Scientist: The target is a GNAT-family acetyltransferase protein from Oceanotoga, possibly one domain of it, and the binder is a 64-residue minibinder. Every structure and outcome we discuss is computed by a prediction model; none is measured in an assay.

Target sequence: MNHDFFNFDEYKLKILDKTDYEIIKNLYEKCSDYFILSSNTKASNEDINELLFKLPPNKTLEDKFIFGMFLKDNLIGVIDLIKNFPEKYEWIIGLFLIDPSKRKQGFGKMFHNKLLEFAKSNNAKSIRIGVIEENIDGIKFWENIGYKKTDEISMKIKNKNHIVDIMKLKL

Starting binder: MTFETDINAVFTPETLRLKEEANRARARKFREGHLEYRRRRAARGEPDPNPDPNWEQTYPGARI

Backbone model:
């Protein structure tokens, strides 16, 4: 069993399970800005079901890691990580979402660094993300920690059309 | 056993093995929920997400 720290035992990544549904719901309610930007609506129970259960093609639940970012006992963020997608040795982050009150304080970079250690230790050679172009703060964050845009695609998210930047970090 | 990682700890082969085992345990618990999620999508007339090559981009970037 690993311990929290940053100020010694304060910060943890934990795999979330079904008993965490209510704390995820509380976090998602605080993150309405992201869901309005991406989907024109507040977060719903379906968004939580997607976090917990959605899989890309040809992957199983064993390939999916659902992490909570915790400050002591408080959930301050979530990560959806799929190993080896779309190709072997490339992992994808499907969602990286932090409580607005905890943003721009270095927590994103700190938890992402631990995520990189985990992925590297499991033979990942690159990480892939997609960022909607309207998410200016998200794009700045990913660029500042070393991601590079490699493509862009058009896609529809819950009836809203977006241009999505595909960005990658070589490990 | 649950996957839990100290931010400053380094991963060893043993801790990586334990973390993979914890994730498999979570995955087993989630199997019924995943099947129900797929059934609900089908009932709404939504396609199985499997064939869509841009599917992973439905969670583009987060607010950081």
């Amino acid at each position: 069993m690993n311990h929290d720290f940053f100020n010694f035992d304060e910060y943890k990544l934990k795999i979330l399970d079904k008993t965490d549904y209510e704390i995820i719901k509380n976090l998602y309610e605080k993150c309405s800005d992201y869901f309005i930007l991406s989907s024109n609506t507040k977060a719903s129970n379906e968004d939580i079901n997607e976090l917990l259960f959605k899989l890309p093609p040809n992957k199983t639940l064993e390939d999916k890691f659902i992490f909570g970012m915790f400050l002591k006992d408080n959930l301050i963020g979530v990560i959806d990580l799929i190993k080896n997608f779309p190709e072997k040795y490339e992992w994808i982050i499907g969602l990286f979402l932090i409580d607005p009150s905890k943003r721009k304080q270095g927590f994103g970079k700190m938890f992402h660094n631990k995520l990189l250690e985990f992925a590297k230790s499991n033979n990942a050679k690159s990480i892939r993300i997609g960022v909607i172009e309207e998410n200016i703060d998200g794009i700045k964050f990913w660029e500042n920690i070393g991601y590079k845009k490699t493509d862009e695609i058009s896609m529809k998210i819950k009836n809203k059309n977006h241009i999505v930047d595909i960005m990658k970090l070589k490990l | 056993m649950t996957f839990e990682t100290d931010i400053n700890a380094v991963f060893t082969p043993e801790t990586l093995r334990l973390k993979e085992e914890a994730n498999r345990a979570r995955a087993r618990k989630f199997r019924e929920g995943h099947l129900e999620y797929r059934r609900r999508r089908a009932a709404r007339g939504e396609p199985d997400p499997n064939p869509d090559p841009n599917w992973e981009q439905t969670y583009p970037g987060a607010r950081i």

How does the starting design sit?

Colleague: Its first strand pairs with a target strand: binder Phe3 and Thr5 make backbone hydrogen bonds with target Ile15 and Leu13. A long helix, from about Leu16 to Arg44, then crosses the target's Phe53, Leu61 and Phe65 region, and a loop-rich tail reaches Tyr34 and Phe141. This design is the first parent.

Scientist: Take F11V with F30V. Binder Phe11, in a loop, packs against target Lys114, Glu117 and Phe118. Phe30, mid-helix, covers target Asp17, Lys18, Leu52, Phe53 and Ile66.

Colleague: Predicted affinity decreases greatly, so the parent stays. The model finds no reliable placement for this variant, so new contacts can't be read. Removing two aromatic rings at once probably costs too much packing, but the pair doesn't show which loss matters.

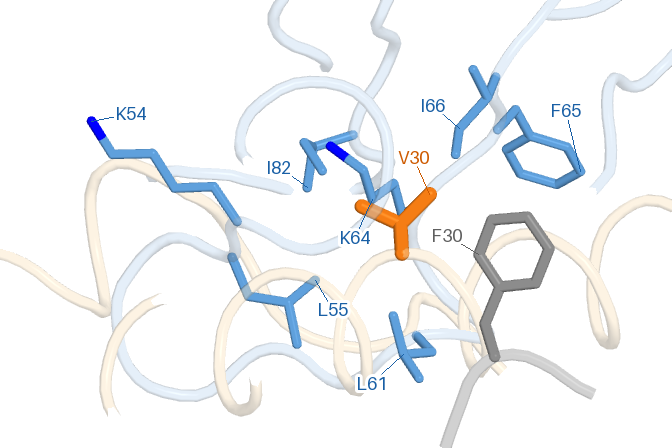
F30V, with the variant laid onto the earlier design's pose, near target Leu55, Leu61 and Ile66; the old side chain is gray, the new one orange and the target's residues blue. These views use one predicted model apiece and draw its polar contacts as dashes; only those that persist from model to model count as bonds in the text.

Scientist: Now T5I on the same parent. Thr5 sits in the binder's strand, bonded through its backbone to target Leu13, with its side chain against Lys114.

Colleague: Predicted affinity is essentially unchanged, and the change isn't carried forward. Ile5 keeps the backbone bond and the Lys114 contact, and adds target Phe67 and Phe118. The extra greasy contact may be offset elsewhere: binder Asn23, for one, no longer packs against target Ile15.

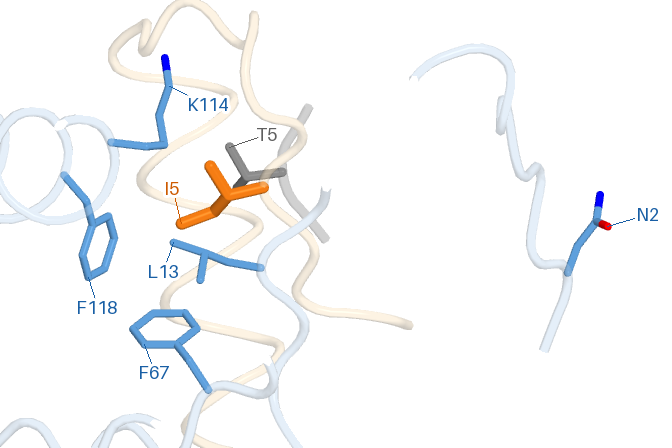
T5I, with target Leu13, Phe67, Lys114 and Phe118.

Scientist: What about F30E with H34N? Phe30 has the contacts we listed. His34, one helical turn on, bonds through its side chain to the backbone of target Phe53 and packs on Phe53, Leu55 and Leu61.

Colleague: There is a large decrease in predicted affinity, and the parent holds. Again the binder has no dependable position, so the contacts can't explain the result. One possibility is that two more polar side chains suit this greasy patch poorly, but the changes came together.

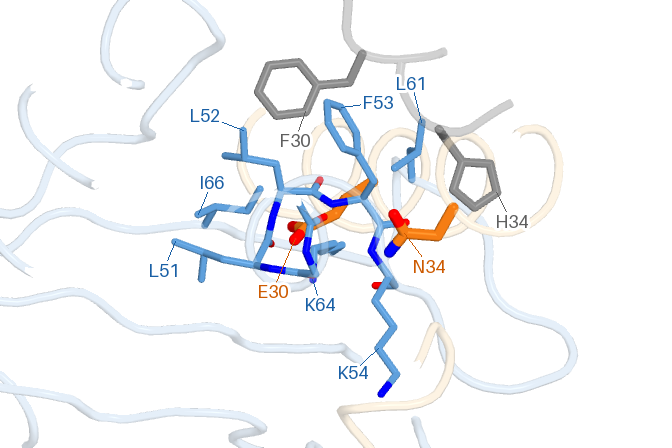
F30E and H34N, with the variant laid onto the earlier design's pose, near target Phe53, Leu61 and Ile66.

Scientist: And F30D alone, replacing the same phenylalanine over Asp17, Lys18 and Phe53?

Colleague: Here predicted affinity increases greatly, and F30D joins the parent. Asp30 bonds through its side chain to the backbone of target Lys18 and still touches Phe53, despite sitting near the like-charged Asp17. A short acid may suit the Lys18 edge better than a bulky ring. The glutamate variant also altered His34, so the two acids can't be compared directly.

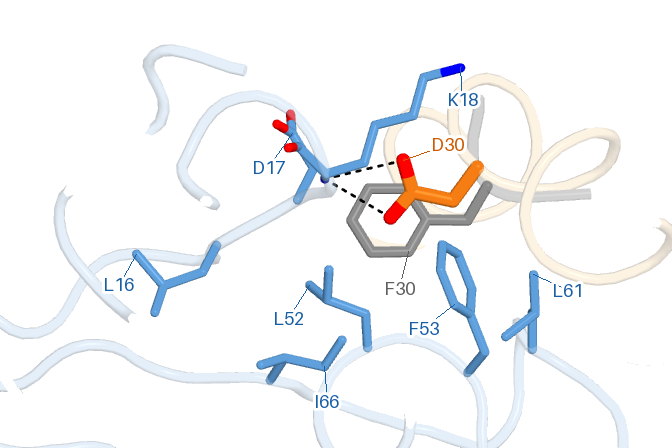
F30D, with target Asp17, Lys18 and Phe53.

Scientist: On this new parent, N23L with Q57W. Asn23, in the helix, bonds through its side chain to the backbone of target Glu62 and Lys64 and packs on Phe65. Gln57, in the tail, only grazes Ser154, Met155 and Lys156.

Colleague: Predicted affinity decreases greatly; neither change is kept. Leu23 still packs on Phe65 but loses both hydrogen bonds. Trp57 lands on target Leu55, Pro56 and Phe85, and the whole binder shifts. Leucine cannot replace asparagine's polar bonds, which may be part of the cost, though the tryptophan could contribute too.

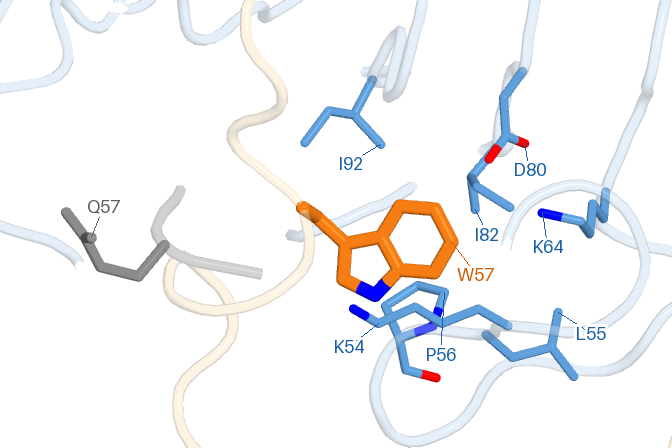
Q57W, with the old binder laid onto the new pose, near target Leu55, Pro56 and Lys64.

Scientist: Then T5I again, now with E20M. In this parent Thr5 has no lasting contact with the target, and Glu20, on the helix, forms a salt bridge with target Lys83.

Colleague: Predicted affinity increases, and both changes carry forward. Ile5 bonds backbone to backbone with Leu13 and packs on Lys114. Met20 gives up the salt bridge to pack on target Phe65, Phe118 and Asn122. Trading charge for greasy contact beside two phenylalanines plausibly helps, but no variant tests E20M alone.

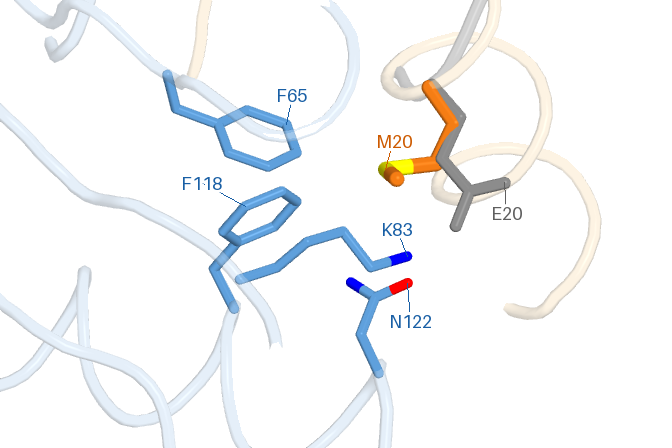
E20M, with target Phe65, Lys83, Phe118 and Asn122.

Scientist: Next, K29R with H34L. Lys29 forms a salt bridge with target Asp17, and His34 now packs on Phe53 and Leu61.

Colleague: No real difference in predicted affinity, so the parent is retained. Arg29 keeps the salt bridge, and Leu34 packs on Phe53, Leu55 and Leu61. Both swaps preserve the main character of the contact, which fits the flat result.

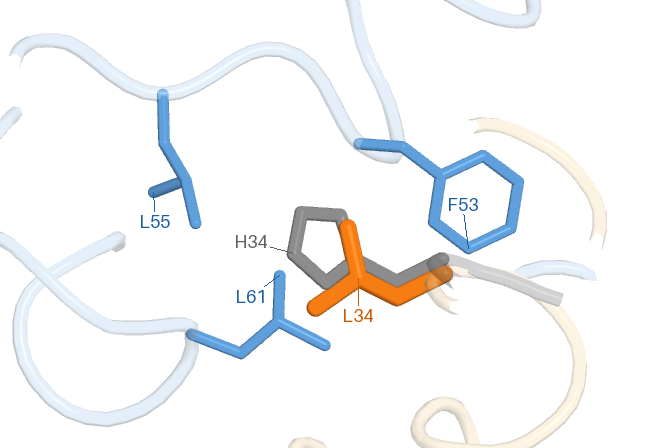
H34L, with target Phe53, Leu55 and Leu61.

Scientist: I64V, at the very end of the tail? Ile64 lies only loosely against target Tyr34, Phe96, Leu97 and Asn135.

Colleague: Predicted affinity stays about level, and Ile64 remains. Val64 gains a backbone bond with Phe96 and packs on Gly138 and Phe141. The contacts look better than the outcome, and they don't say why.

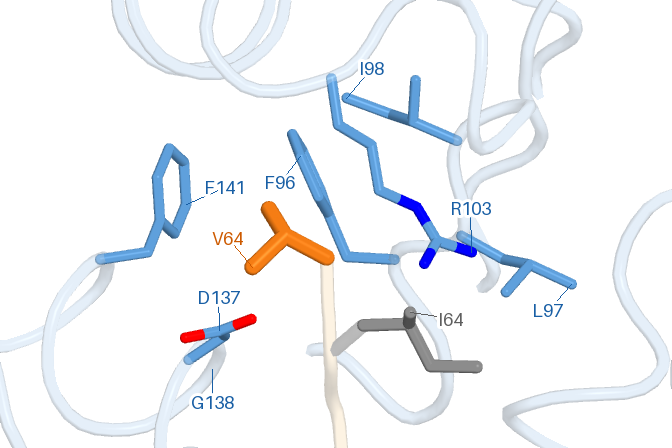
I64V, with target Phe96, Gly138 and Phe141.

Scientist: F11Q with D30S. Phe11 still packs on Lys114, Glu117 and Phe118; Asp30 holds the Lys18 backbone and touches Asp17, Lys18 and Phe53.

Colleague: Predicted affinity decreases, and the parent is untouched. Gln11 makes only light contact with Glu117, Phe118 and Ser121, while Ser30 keeps Phe53 but loses the Lys18 bond. Losing the ring, the acid or both could be responsible.

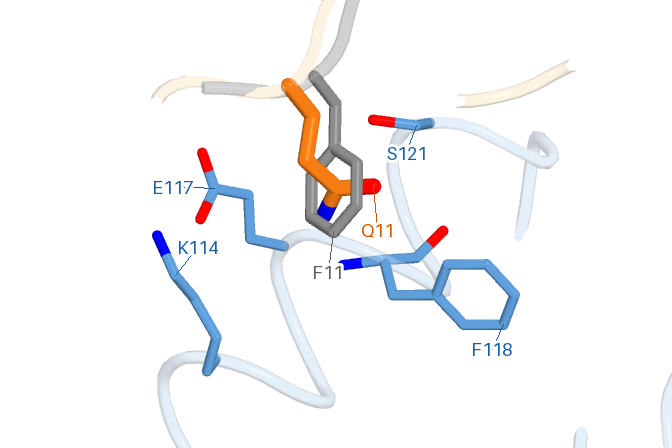
F11Q, with target Lys114, Glu117, Phe118 and Ser121.

Scientist: H34L by itself, from His34 packed on Phe53 and Leu61?

Colleague: Predicted affinity barely moves, and histidine stays for now. Leu34 covers Phe53, Leu55 and Leu61. Either side chain seems able to fill this greasy spot.

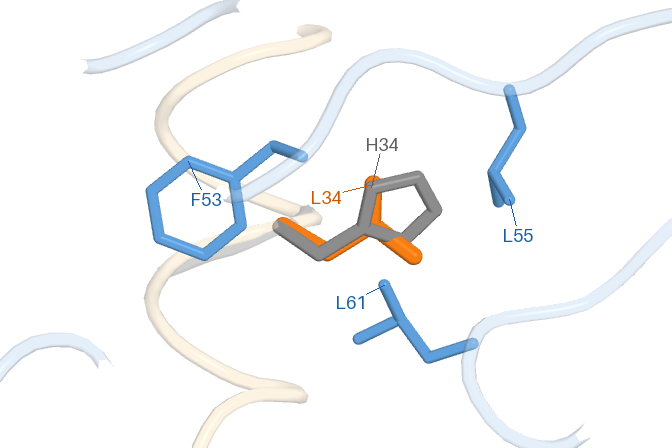
H34L alone, with target Phe53, Leu55 and Leu61.

Scientist: R40S, further along the helix, where Arg40 just brushes target Asn49?

Colleague: That leaves predicted affinity about the same, and the parent keeps Arg40. Ser40 has no lasting contact with the target. Little was there to lose, which probably explains it.

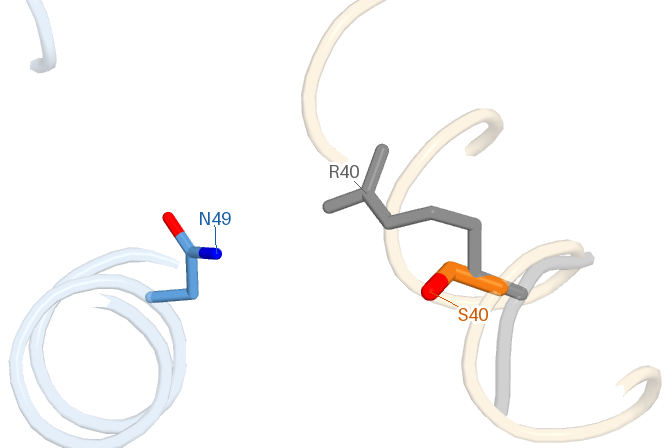
R40S, with target Asn49.

Scientist: R41Y with I64Y. Arg41, near the helix's end, forms salt bridges with target Glu46 and Glu50, though it sits close to the like-charged Lys54. Ile64 is the loosely held tail residue.

Colleague: Predicted affinity decreases, so both are dropped. Tyr41 scarcely meets Glu46 and Glu50, and binder Arg44 also loses its salt bridge with Glu46. Tyr64 packs on Gly138 and Phe141, with a backbone bond to Asn135. The lost charge pairing is the likelier cause, but the changes aren't separated.

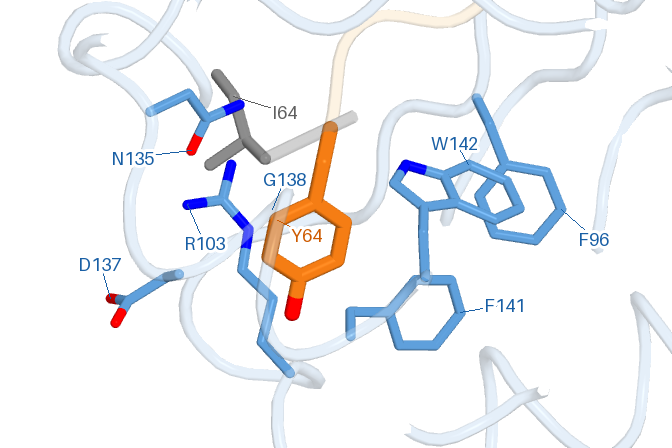
I64Y, with target Asn135, Gly138 and Phe141.

Scientist: N23A alone? Asn23 packs on target Ile15 and Phe65, and its side chain bonds to the backbone of Glu62 and Lys64.

Colleague: Predicted affinity decreases greatly, and Asn23 stays. Ala23 touches Phe65 but has no polar group to make those two bonds. As a single change, this is the clearest sign that the asparagine matters.

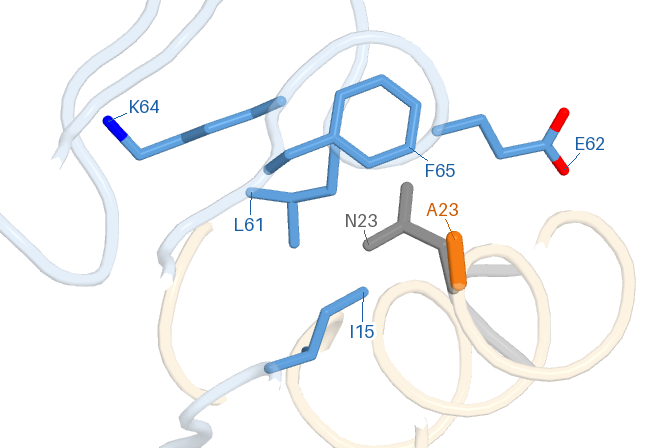
N23A, with target Ile15, Glu62, Lys64 and Phe65.

Scientist: K19A with H34L. Lys19, on the helix, makes no lasting contact with the target; His34 packs on Phe53 and Leu61.

Colleague: Predicted affinity increases, and the parent takes both changes. Ala19 comes lightly near target Ile15 and Phe118, and Leu34 again covers Phe53, Leu55 and Leu61. H34L alone is neutral on this same parent, so K19A, or the combination, seems to matter. The contacts don't explain how: binder Glu4 gains a salt bridge with Lys14, but Phe3 loses packing on Phe65, Phe67 and Phe118.

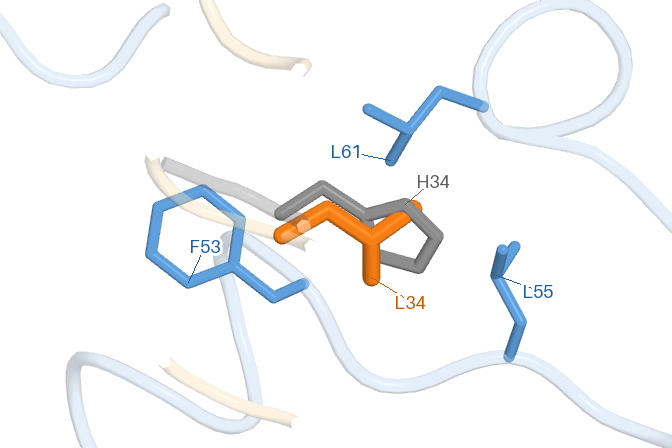
H34L in the variant with K19A, with target Phe53, Leu55 and Leu61.

Scientist: On that parent, K29R with I64V. Lys29 pairs with Asp17; Ile64 now has a backbone bond with Phe96 and packs on Phe96, Ile98, Gly138 and Phe141.

Colleague: Predicted affinity holds steady, and neither change is adopted. Arg29 keeps the salt bridge. Val64 keeps the backbone bond but packs on Tyr34, Leu97 and Arg103 instead. Similar charge and similar greasiness probably account for the tie.

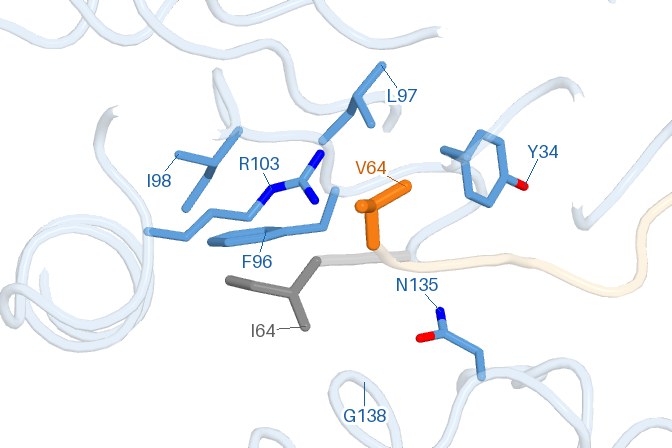
I64V in the variant with K29R, with target Tyr34, Phe96, Leu97 and Arg103.

Scientist: A9P with F11Y, in the loop before the helix. Ala9 makes a backbone bond to target Lys114. Phe11 makes one to Glu117 and packs on Lys114, Glu117 and Phe118.

Colleague: Predicted affinity decreases, and the parent stands. Pro9 has no lasting contact, and Tyr11 keeps Glu117 and Phe118 but loses Lys114 and its backbone bond. Proline's constrained backbone may disturb the loop, though tyrosine's added hydroxyl could matter too.

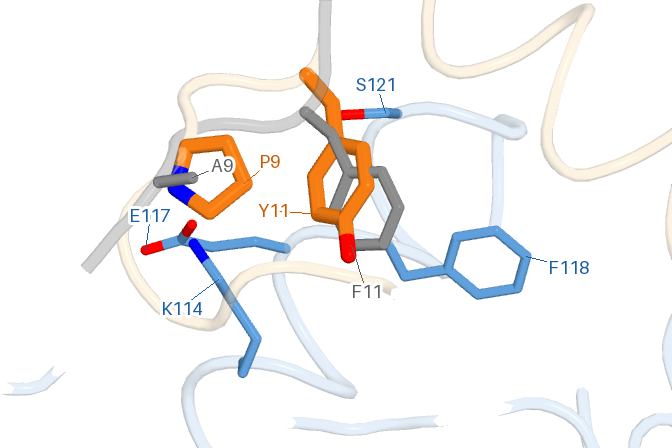
A9P and F11Y, with target Lys114, Glu117, Phe118 and Ser121.

Scientist: So which design is best overall?

Colleague: The one carrying T5I, K19A, E20M, F30D and H34L. Its predicted affinity is far above the starting design's.

Best design: MTFEIDINAVFTPETLRLAMEANRARARKDREGLLEYRRRRAARGEPDPNPDPNWEQTYPGARI

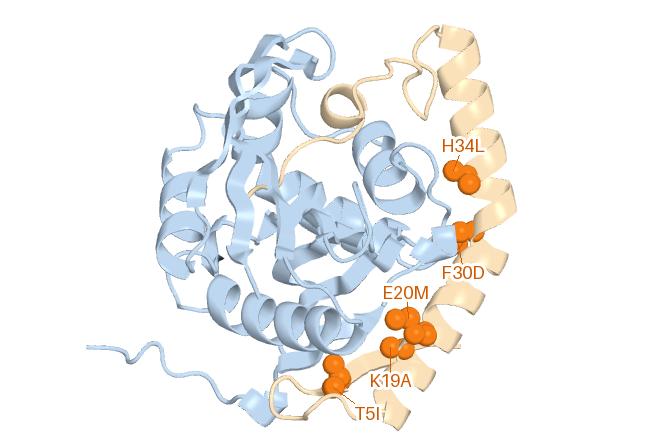
The whole final complex, target pale blue and binder pale orange, with the side chains that differ from the start as orange spheres.

Scientist: What does this target want from a binder?

Colleague: The predictions favor a strand at binder positions 3 to 6 that pairs with target Leu13 and Ile15, with acids at 4 and 6 facing Lys12 and Lys14. Isoleucine at 5 is safe, but neutral when tried alone.

On the helix, position 23 needs asparagine's polar side chain for the backbone of Glu62 and Lys64; alanine alone is costly, and leucine fails in company. Position 30 favors aspartate beside Lys18. Valine, glutamate and serine all accompany losses there, but never alone. Position 34 accepts histidine or leucine against Phe53 and Leu61, and 29 accepts lysine or arginine opposite Asp17. Methionine at 20, near Phe65 and Phe118, and alanine at 19 look favorable, though neither is tested alone.

Arginine at 41 suits Glu46 and Glu50, so losing that charge is a risk. Phenylalanine at 11 looks worth keeping against Phe118: valine, glutamine and tyrosine all come with losses, each alongside another change. Proline at 9 carries the same doubt. At the tail's end, isoleucine and valine are interchangeable near Phe96 and Phe141.

The main things to avoid are stripping polar groups that hold the target's backbone and assuming that more contacts mean stronger predicted binding.